Researcher: Two sequences to begin with. The target is the flagellar protein FliT from Paraburkholderia piptadeniae, possibly one domain of it: MTIEALTRVVQLTHEIHDAVRQRDWLRAEMLVSERSPLLMSLTREQSPHALVMIREIQTLDEQISEAARVGLDTLTQENAKARQRIQSVRQYHAVGML
The starting binder is an antibody Fv, heavy chain and light chain: VH: QVQLQQSDAELVKPGASVKISCKASGYTFTDYVMHWAKQKPEQGLEWIGYINPADDNTKYNEKFKGKATLTADKSSSTAYMQLNSLTSEDSAVYFCKRYLFDHWGQGTTLTVSS VL: DIQMTQSPASLSVSVGETVTITCRASENINDLLAWYQQKQGKSPQLLVYAADKLEDGVPSRFSGSGSGTQYSLKINSLQSEDFGSYYCQHVSWVSATFGGGTRLEIK

In silico complex, binder last:
Amino acid sequence: MTIEALTRVVQLTHEIHDAVRQRDWLRAEMLVSERSPLLMSLTREQSPHALVMIREIQTLDEQISEAARVGLDTLTQENAKARQRIQSVRQYHAVGML
Amino acid sequence: QVQLQQSDAELVKPGASVKISCKASGYTFTDYVMHWAKQKPEQGLEWIGYINPADDNTKYNEKFKGKATLTADKSSSTAYMQLNSLTSEDSAVYFCKRYLFDHWGQGTTLTVSS
Amino acid sequence: DIQMTQSPASLSVSVGETVTITCRASENINDLLAWYQQKQGKSPQLLVYAADKLEDGVPSRFSGSGSGTQYSLKINSLQSEDFGSYYCQHVSWVSATFGGGTRLEIK
Repeated sequence: MTIEALTRVVQLTHEIHDAVRQRDWLRAEMLVSERSPLLMSLTREQSPHALVMIREIQTLDEQISEAARVGLDTLTQENAKARQRIQSVRQYHAVGML
Repeated sequence: QVQLQQSDAELVKPGASVKISCKASGYTFTDYVMHWAKQKPEQGLEWIGYINPADDNTKYNEKFKGKATLTADKSSSTAYMQLNSLTSEDSAVYFCKRYLFDHWGQGTTLTVSS
Repeated sequence: DIQMTQSPASLSVSVGETVTITCRASENINDLLAWYQQKQGKSPQLLVYAADKLEDGVPSRFSGSGSGTQYSLKINSLQSEDFGSYYCQHVSWVSATFGGGTRLEIK
């Protein structure tokens, strides 16, 4: 729930985006799993500069969702977990961002 | 209280290498990526790349691949940029800059002269 | 990679005038944009973050605006200390792309 948690989330979100763009669904799933508890630890009280980091995360989450949608058209059942994990990124928008 | 202290100006010959340092204080060094930028006299700022001190992950502007190498030493809270095969085009002021906005080193002037 | 196109490259103006500097991004950057002022021989100093939010301690004659791919910095009633160079930056954890800069000079 610290600035350290927020900077970790920014880093992980970029890595998730890279994994989804490369269709590396297992890596994307692992990264989403690592990010989830950090997202839940964030407080509602955010500094103005922290809100910029949150905006970057939201922007990436939109890009991840679109890339996942496109990529999942051709996926097998074993990638359903990755899709579920990527869709949970959208729930982040409701947890107290801005 | 965040401070980024860069190494002193360098005067070097063409073909040499140089290593510029950026010592961080006032925050947890591994929490933020460190960016580097180049500024030639009376010209704009050009992004070189970044390093994440937590895991040594790096990314480079394509123009600087092979020219610049970014490293970090967690124990001394210091980021480094090595520039290789120097030419007069490398003469510039180099800045380290922490993510986010307002934390810049003072700049290190590099002069490449025969 | 995102490209940032800044204009004009230079301006020659008088104290008291109003100046607008523009920055265009090659794709939507969702207000992840900062403006910096740089004095000769100094490192850049933040003026505006998140496209339109004024950094603490920056005079209110500075303002940022825009969205999507088009952004502007406005300086009302220029003061003598405002001369120098100005840069926009796309704000990202993984890159720090700058506009080409605007040199603001006394007429």
Where does the binder sit?

Modeller: On a helical surface built from two stretches of the target, roughly E4 to E15 and P48 to T59. Heavy-chain D31, Y32 and N52 face the first stretch, while heavy-chain Y99, L100 and F101 cover H49, V52 and M53 in the second. Light-chain W93 packs against T7, V10, Q11 and H14, and light-chain L32 against R55 and E56. Numbering runs sequentially along each chain. The structures and the binding effects are all computed by a model, not measured, so whether any design really binds is unknown. "The template" means the best design so far.

Researcher: Take heavy-chain N57S in CDR-H2, light-chain N30Y in CDR-L1 and light-chain W93F in CDR-L3. Does N57S/N30Y/W93F make this a better binder?

Modeller: No, a far worse one is predicted, and the template stays as it is. Heavy-chain N57 only grazes target Q11, whereas S57 hydrogen-bonds to it. Light-chain N30 hydrogen-bonds to T59; Y30 loses that bond but still packs there and keeps its backbone bond to R55. F93 gives up W93's hydrogen bond to Q11 and its contact with H14. The whole pose shifts too. Tyrosine is much bulkier than asparagine, so crowding near T59 may contribute, but the three replacements can't be separated.

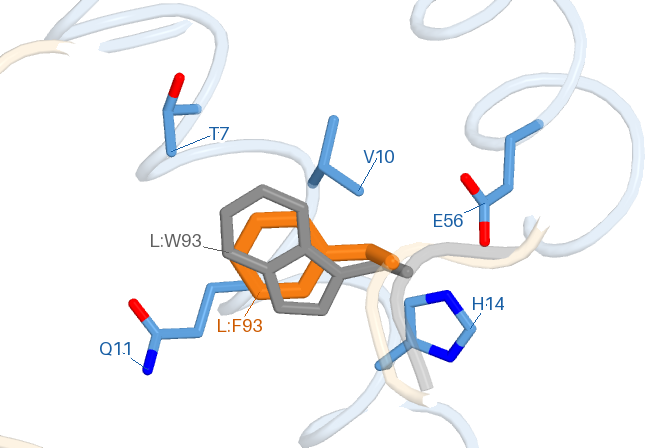
Light-chain W93F near target T7, V10, Q11, H14 and E56, with the old side chain gray, the new one orange and the target's residues blue. These views use one predicted model apiece and draw its polar contacts as dashes; the text goes by what most predictions agree on, which may be fewer bonds.

Researcher: Next, light-chain L32F in CDR-L1 with light-chain S92N in CDR-L3. Stronger binder, weaker binder, or no change?

Modeller: Weaker binder, by a large predicted margin; the template is unchanged. There, L32 packs on R55 and E56, and S92 hydrogen-bonds to E56. The model finds no reliable placement for the variant, so its new contacts can't be read. Both new side chains are larger, so crowding is a plausible inference.

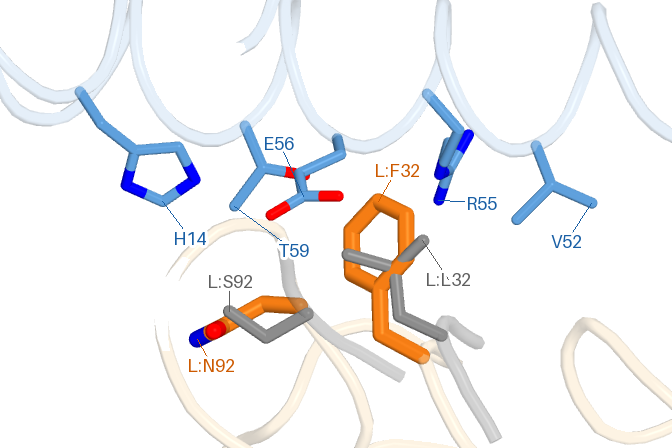
Light-chain L32F/S92N, laid onto the earlier design's pose, near target H14, V52, R55, E56 and T59.

Researcher: Now light-chain L32V, paired with light-chain E55I in CDR-L2. Is that variant worse at binding than the template?

Modeller: Yes, far worse by prediction, and neither replacement is kept. L32 has its packing on R55 and E56 to lose, while E55 has no steady target contact. Again the variant has no dependable pose. Valine is shorter than leucine and may fill the space beside R55 and E56 less well, though E55I could also matter.

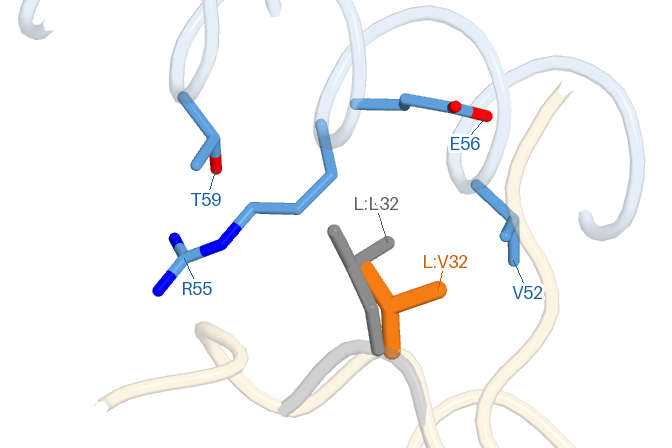
Light-chain L32V, laid onto the earlier design's pose, near target V52, R55, E56 and T59.

Researcher: Light-chain Y49T, in the framework, and light-chain S92D: in what direction, if any, would they move binding?

Modeller: Downward, and a long way, in the prediction. The template stands. Its Y49 packs on P48, and its S92 hydrogen-bonds to E56. The variant can't be placed with confidence. Aspartate would bring a negative charge close to the negative E56, so repulsion is one likely factor, but Y49T is not ruled out.

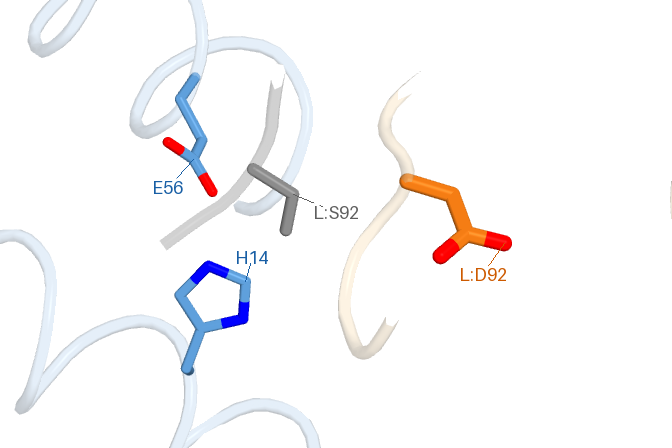
Light-chain S92D, laid onto the earlier design's pose, near target H14 and E56.

Researcher: Heavy-chain L100P in CDR-H3 comes with light-chain W93F. Pick the word for this variant's binding: stronger or weaker?

Modeller: Stronger, the model predicts, so P100 and F93 both enter the template. P100 still packs on H49 but leaves V52 and M53. F93 keeps W93's packing on T7, V10, Q11 and H14 and its backbone bond to E56, losing only the hydrogen bond to Q11. Elsewhere, heavy-chain D55 gains a hydrogen bond to Q11, D102 gains one to H49, and Y32 moves from T7 to I3. Proline is rigid and may steady the CDR-H3 loop, but that is an inference, and the pair shares the credit.

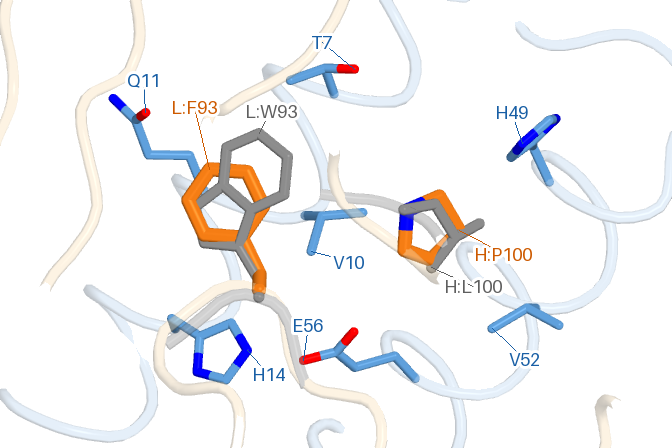
Light-chain W93F and heavy-chain L100P near target T7, V10, Q11, H14, H49, V52 and E56.

Researcher: With that template, does heavy-chain Y32K in CDR-H1, joined to light-chain L32I, make a better binder?

Modeller: No, it is predicted to be far worse, and the template holds. Heavy-chain Y32 packs on I3 and H49, and light-chain L32 on R55 and E56. The variant yields no trustworthy pose. Lysine swaps an aromatic ring for a charged chain beside the greasy I3, which may hurt, though L32I could share the blame.

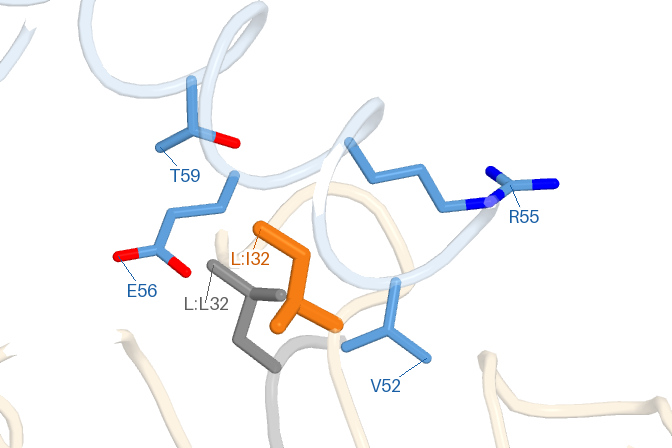
Light-chain L32I near target V52, R55, E56 and T59.

Researcher: Sort heavy-chain D55Y in CDR-H2 plus light-chain N30Q: stronger, weaker, or no change?

Modeller: Weaker, with a large predicted drop; nothing carries over. D55 makes a salt bridge with R8 and a hydrogen bond to Q11, while Y55 merely packs on R8. Light-chain Q30 still packs on T59 but loses N30's hydrogen bond there and its backbone bond to R55. Neutral tyrosine can't replace the salt bridge, a likely part of the loss.

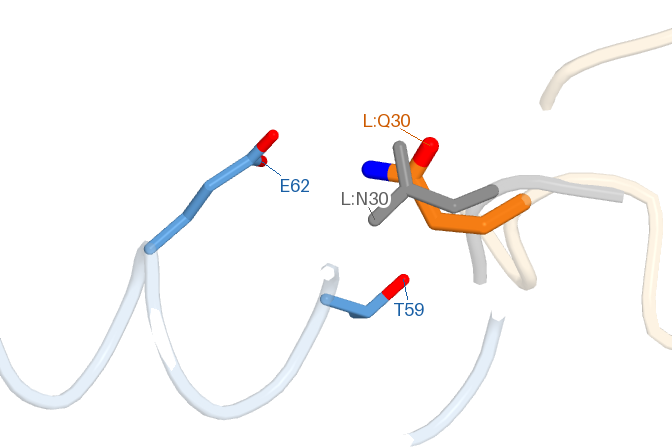
Light-chain N30Q near target T59 and E62.

Researcher: Heavy-chain D31 in CDR-H1 lies close to target E4, a like charge. Is D31K, with light-chain V94Y in CDR-L3, worse than the template?

Modeller: Yes, far worse in the prediction, so D31 and V94 remain. Yet K31 still packs on E4, adds I3 and keeps the backbone bond to T7, and Y94 packs on H14 just as V94 does. Opposite charges should suit each other at E4, so the contacts don't explain this result.

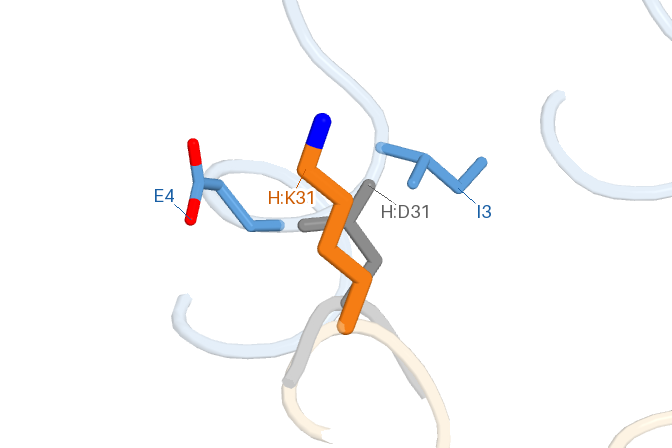
Heavy-chain D31K near target I3 and E4.

Researcher: Heavy-chain N52F and N57S both fall in CDR-H2. Which way would they move binding?

Modeller: Upward, according to the model, and both join the template. F52 trades N52's hydrogen bond to Q11 for packing on T7 and Q11, while S57 supplies a hydrogen bond to Q11 where N57 only brushed it. Nearby, D31 gains packing on I3 and a side-chain hydrogen bond to the backbone of E4, and A54 now packs on E4. An aromatic ring can cover more surface than asparagine, which may help, but the two changes aren't separated.

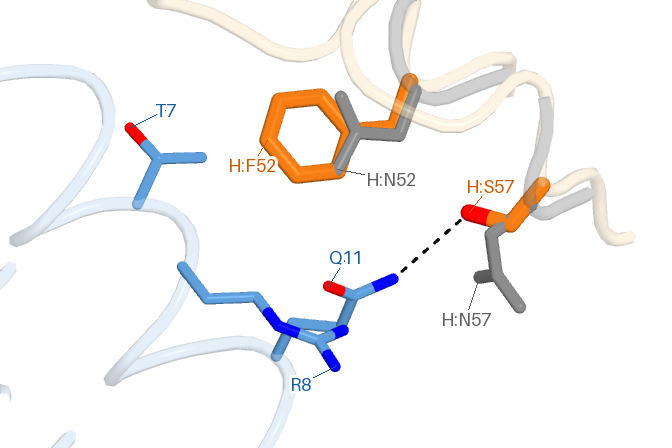
Heavy-chain N52F/N57S near target T7, R8 and Q11.

Researcher: Heavy-chain V33A in CDR-H1 and light-chain F93M: stronger or weaker?

Modeller: Neither; they're predicted to be about equal, so the template keeps V33 and F93. V33 and A33 both just graze T7. M93 retains packing on V10 and Q11 and the backbone bond to E56, but drops T7 and H14. Heavy-chain K59 gains a salt bridge with D18 and Y50 a hydrogen bond to Q11, while D55 loses its own bond to Q11. Gains and losses may simply offset.

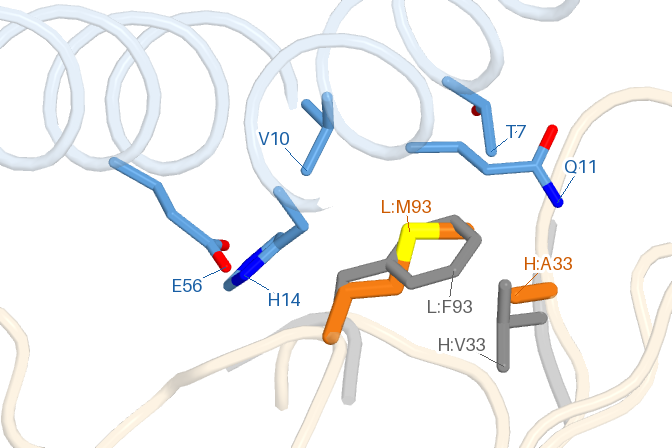
Light-chain F93M and heavy-chain V33A near target T7, V10, Q11, H14 and E56.

Researcher: Does heavy-chain D55A, combined with heavy-chain Y99E in CDR-H3, make a better binder?

Modeller: No, a far worse one is expected from the model, and the template is untouched. D55 has its salt bridge with R8, and Y99 packs on M53 and hydrogen-bonds to E56. The variant has no settled pose. On charge, both replacements look poor: alanine can't pair with R8, and glutamate would sit near the like-charged E56. Which matters more is unknown.

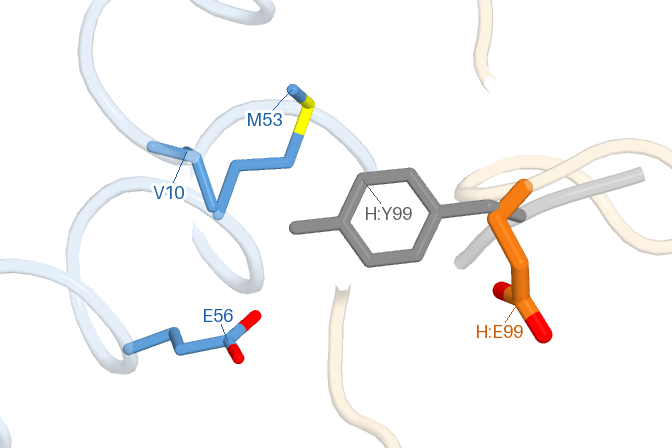
Heavy-chain Y99E near target V10, M53 and E56.

Researcher: Three in CDR-L3 now: light-chain V91L, F93M and S95G. Which bin?

Modeller: Stronger binder, by prediction, and all three are carried forward. L91 touches V52 and E56 as lightly as V91 did, and residue 95 has no steady contact either way. M93 keeps T7, V10, Q11 and the backbone bond to E56, but leaves H14. Heavy-chain Y50 gains a hydrogen bond to Q11, and F52 swaps Q11 for E4 and R8. The direct contacts don't reveal the source of the gain, and F93M made no clear difference alongside V33A.

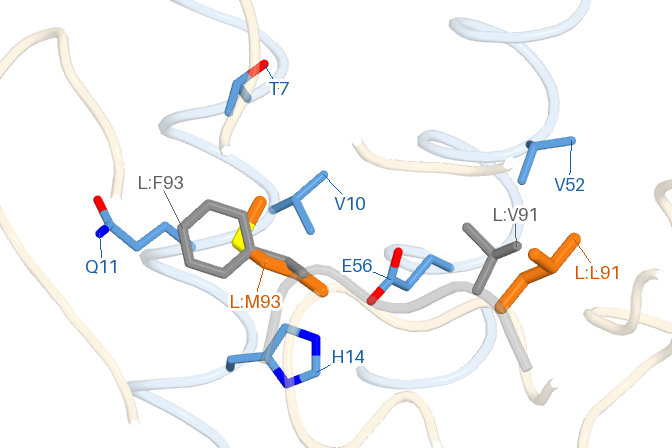
Light-chain F93M/V91L near target T7, V10, Q11, H14, V52 and E56.

Researcher: Is heavy-chain D31I with light-chain L91V, which restores the earlier valine, worse than this template?

Modeller: Yes, much worse in the model's view, so D31 and L91 stay. I31 packs on T7 but loses D31's packing on I3 and backbone bond to T7. V91 has no steady contact. Heavy-chain Y50 loses its bond to Q11, and F52 leaves E4 and R8. The lost polar contacts may contribute; as with D31K, removing the like charge beside E4 brings no predicted benefit.

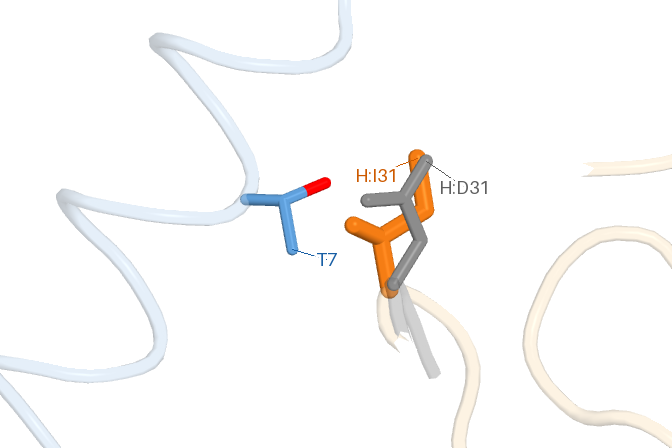
Heavy-chain D31I near target T7, with the old binder laid onto the new pose.

Researcher: What direction for heavy-chain Y32W with light-chain M93Q?

Modeller: Sharply downward, as predicted, and the template remains. W32 keeps I3 and adds H49, but Q93 holds only V10 and the backbone bond to E56, losing T7 and Q11. The pose shifts, heavy-chain F52 and A54 leave E4, and R98 loses its hydrogen bond to H49. Polar glutamine may suit this packing spot less than methionine, though Y32W can't be cleared.

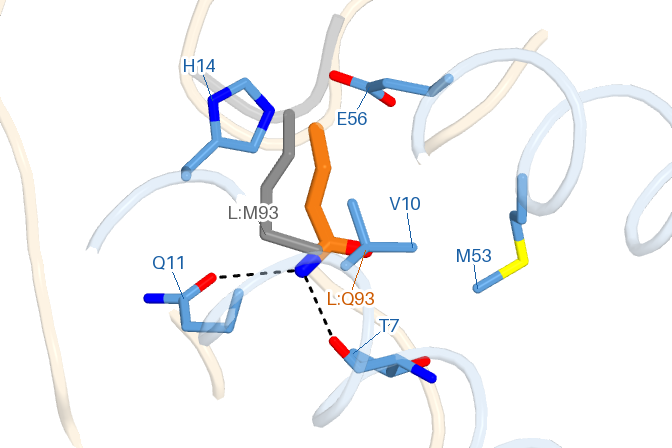
Light-chain M93Q near target T7, V10, Q11, H14, M53 and E56.

Researcher: Heavy-chain Y32D, light-chain N30Y and light-chain M93F: stronger or weaker?

Modeller: Weaker, and by a lot, in the prediction; none is adopted. D32 only skims the surface where Y32 packs on I3. Y30 packs on T59 and Q63 but loses N30's hydrogen bonds to T59 and E62. F93 keeps M93's contacts and regains H14. Heavy-chain Y50 and R98 lose their bonds to Q11 and H49. Small, charged aspartate is a poor stand-in for a packing tyrosine, a probable but unisolated factor.

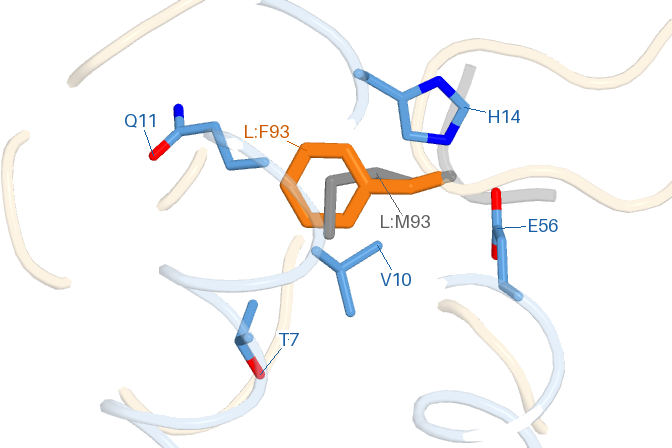
Light-chain M93F near target T7, V10, Q11, H14 and E56.

Researcher: Does heavy-chain K59R in CDR-H2, with heavy-chain D102W in CDR-H3 and light-chain L32F, improve the binder?

Modeller: No, the prediction is far worse, and the template stands. R59 preserves K59's salt bridge with D18, and F32 preserves L32's packing on R55, E56 and T59. W102, however, has no steady contact, where D102 hydrogen-bonds to H49 and packs on it. Light-chain N30 also loses its bonds to T59 and E62. Bulky, uncharged tryptophan may be unable to replace aspartate beside H49.

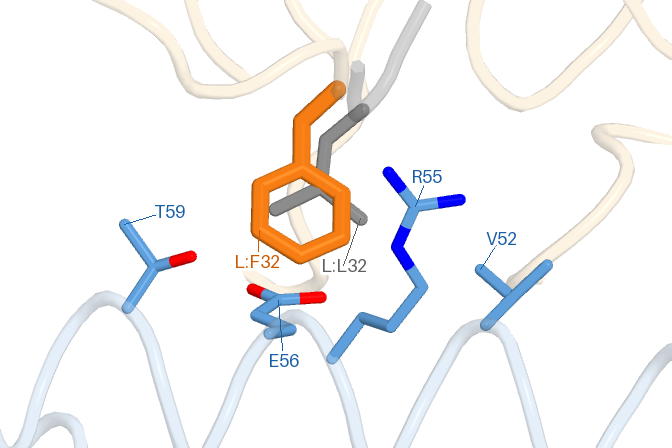
Light-chain L32F near target V52, R55, E56 and T59.

Researcher: Sort heavy-chain Y50D and R98K, together with light-chain D31Y in CDR-L1.

Modeller: Weaker binder, again by a large predicted margin, and the template is kept. D50 loses Y50's hydrogen bond to Q11, K98 only brushes H49 where R98 bonds to it, and light-chain Y31 loses D31's salt bridge with R55. The pose shifts, and heavy-chain K59 loses D18. Neutral tyrosine can't pair with R55, which probably costs something, but the three changes came together.

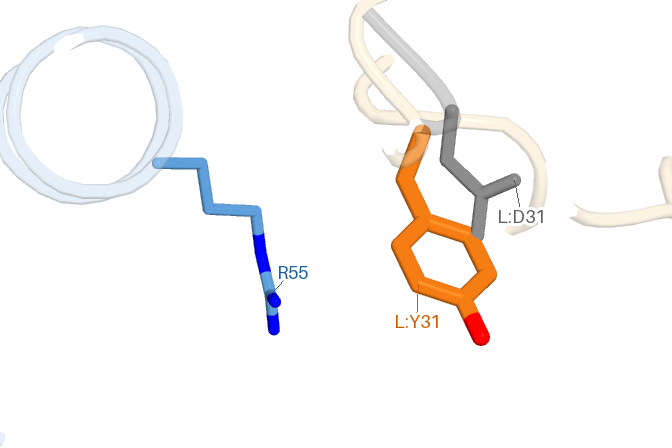
Light-chain D31Y near target R55.

Researcher: Which design ends up best overall?

Modeller: The current template, set by light-chain V91L/F93M/S95G and predicted to bind far better than the start. It carries heavy-chain N52F, N57S and L100P, and light-chain V91L, W93M and S95G: VH: QVQLQQSDAELVKPGASVKISCKASGYTFTDYVMHWAKQKPEQGLEWIGYIFPADDSTKYNEKFKGKATLTADKSSSTAYMQLNSLTSEDSAVYFCKRYPFDHWGQGTTLTVSS VL: DIQMTQSPASLSVSVGETVTITCRASENINDLLAWYQQKQGKSPQLLVYAADKLEDGVPSRFSGSGSGTQYSLKINSLQSEDFGSYYCQHLSMVGATFGGGTRLEIK

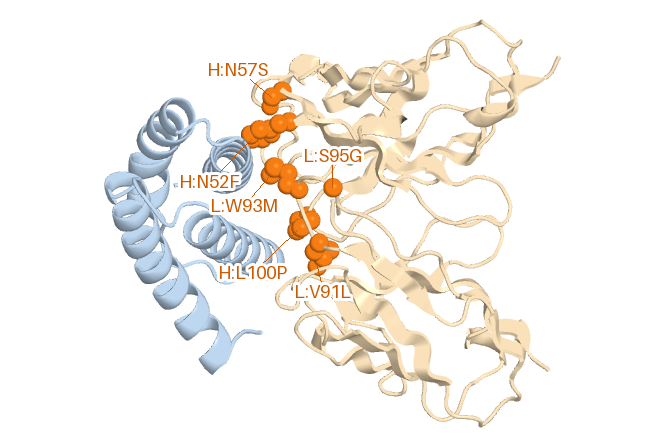
The whole final complex, target pale blue and binder pale orange, with the side chains that differ from the start as orange spheres.

Researcher: So what does this target want from a binder?

Modeller: The predictions favor packing framed by matched charges. In heavy-chain CDR-H2, they favor aromatic F52 over T7, R8 and E4, small polar S57 at Q11, and acidic D55 facing R8; Y and A at 55 both appear in far weaker predicted designs. K59 pairs with D18. In CDR-H3, Y99, P100 and F101 cover P48 to M53, while R98 and D102 serve H49.

On the light chain, D31 answers R55, and position 93 accepts F or M, while Q appears only in a much weaker predicted design. Leucine at 32, asparagine at 30 and small polar serine at 92 are the safest choices, since every replacement tried there came in a far weaker predicted design. The same holds for heavy-chain Y32 and D31, even though D31 sits near E4.

What to avoid, on these predictions, is extra negative charge near E56, loss of the charge partners for R8 and R55, and bulk at light-chain 30. These cautions stay tentative, because every design combined replacements and none was tested alone.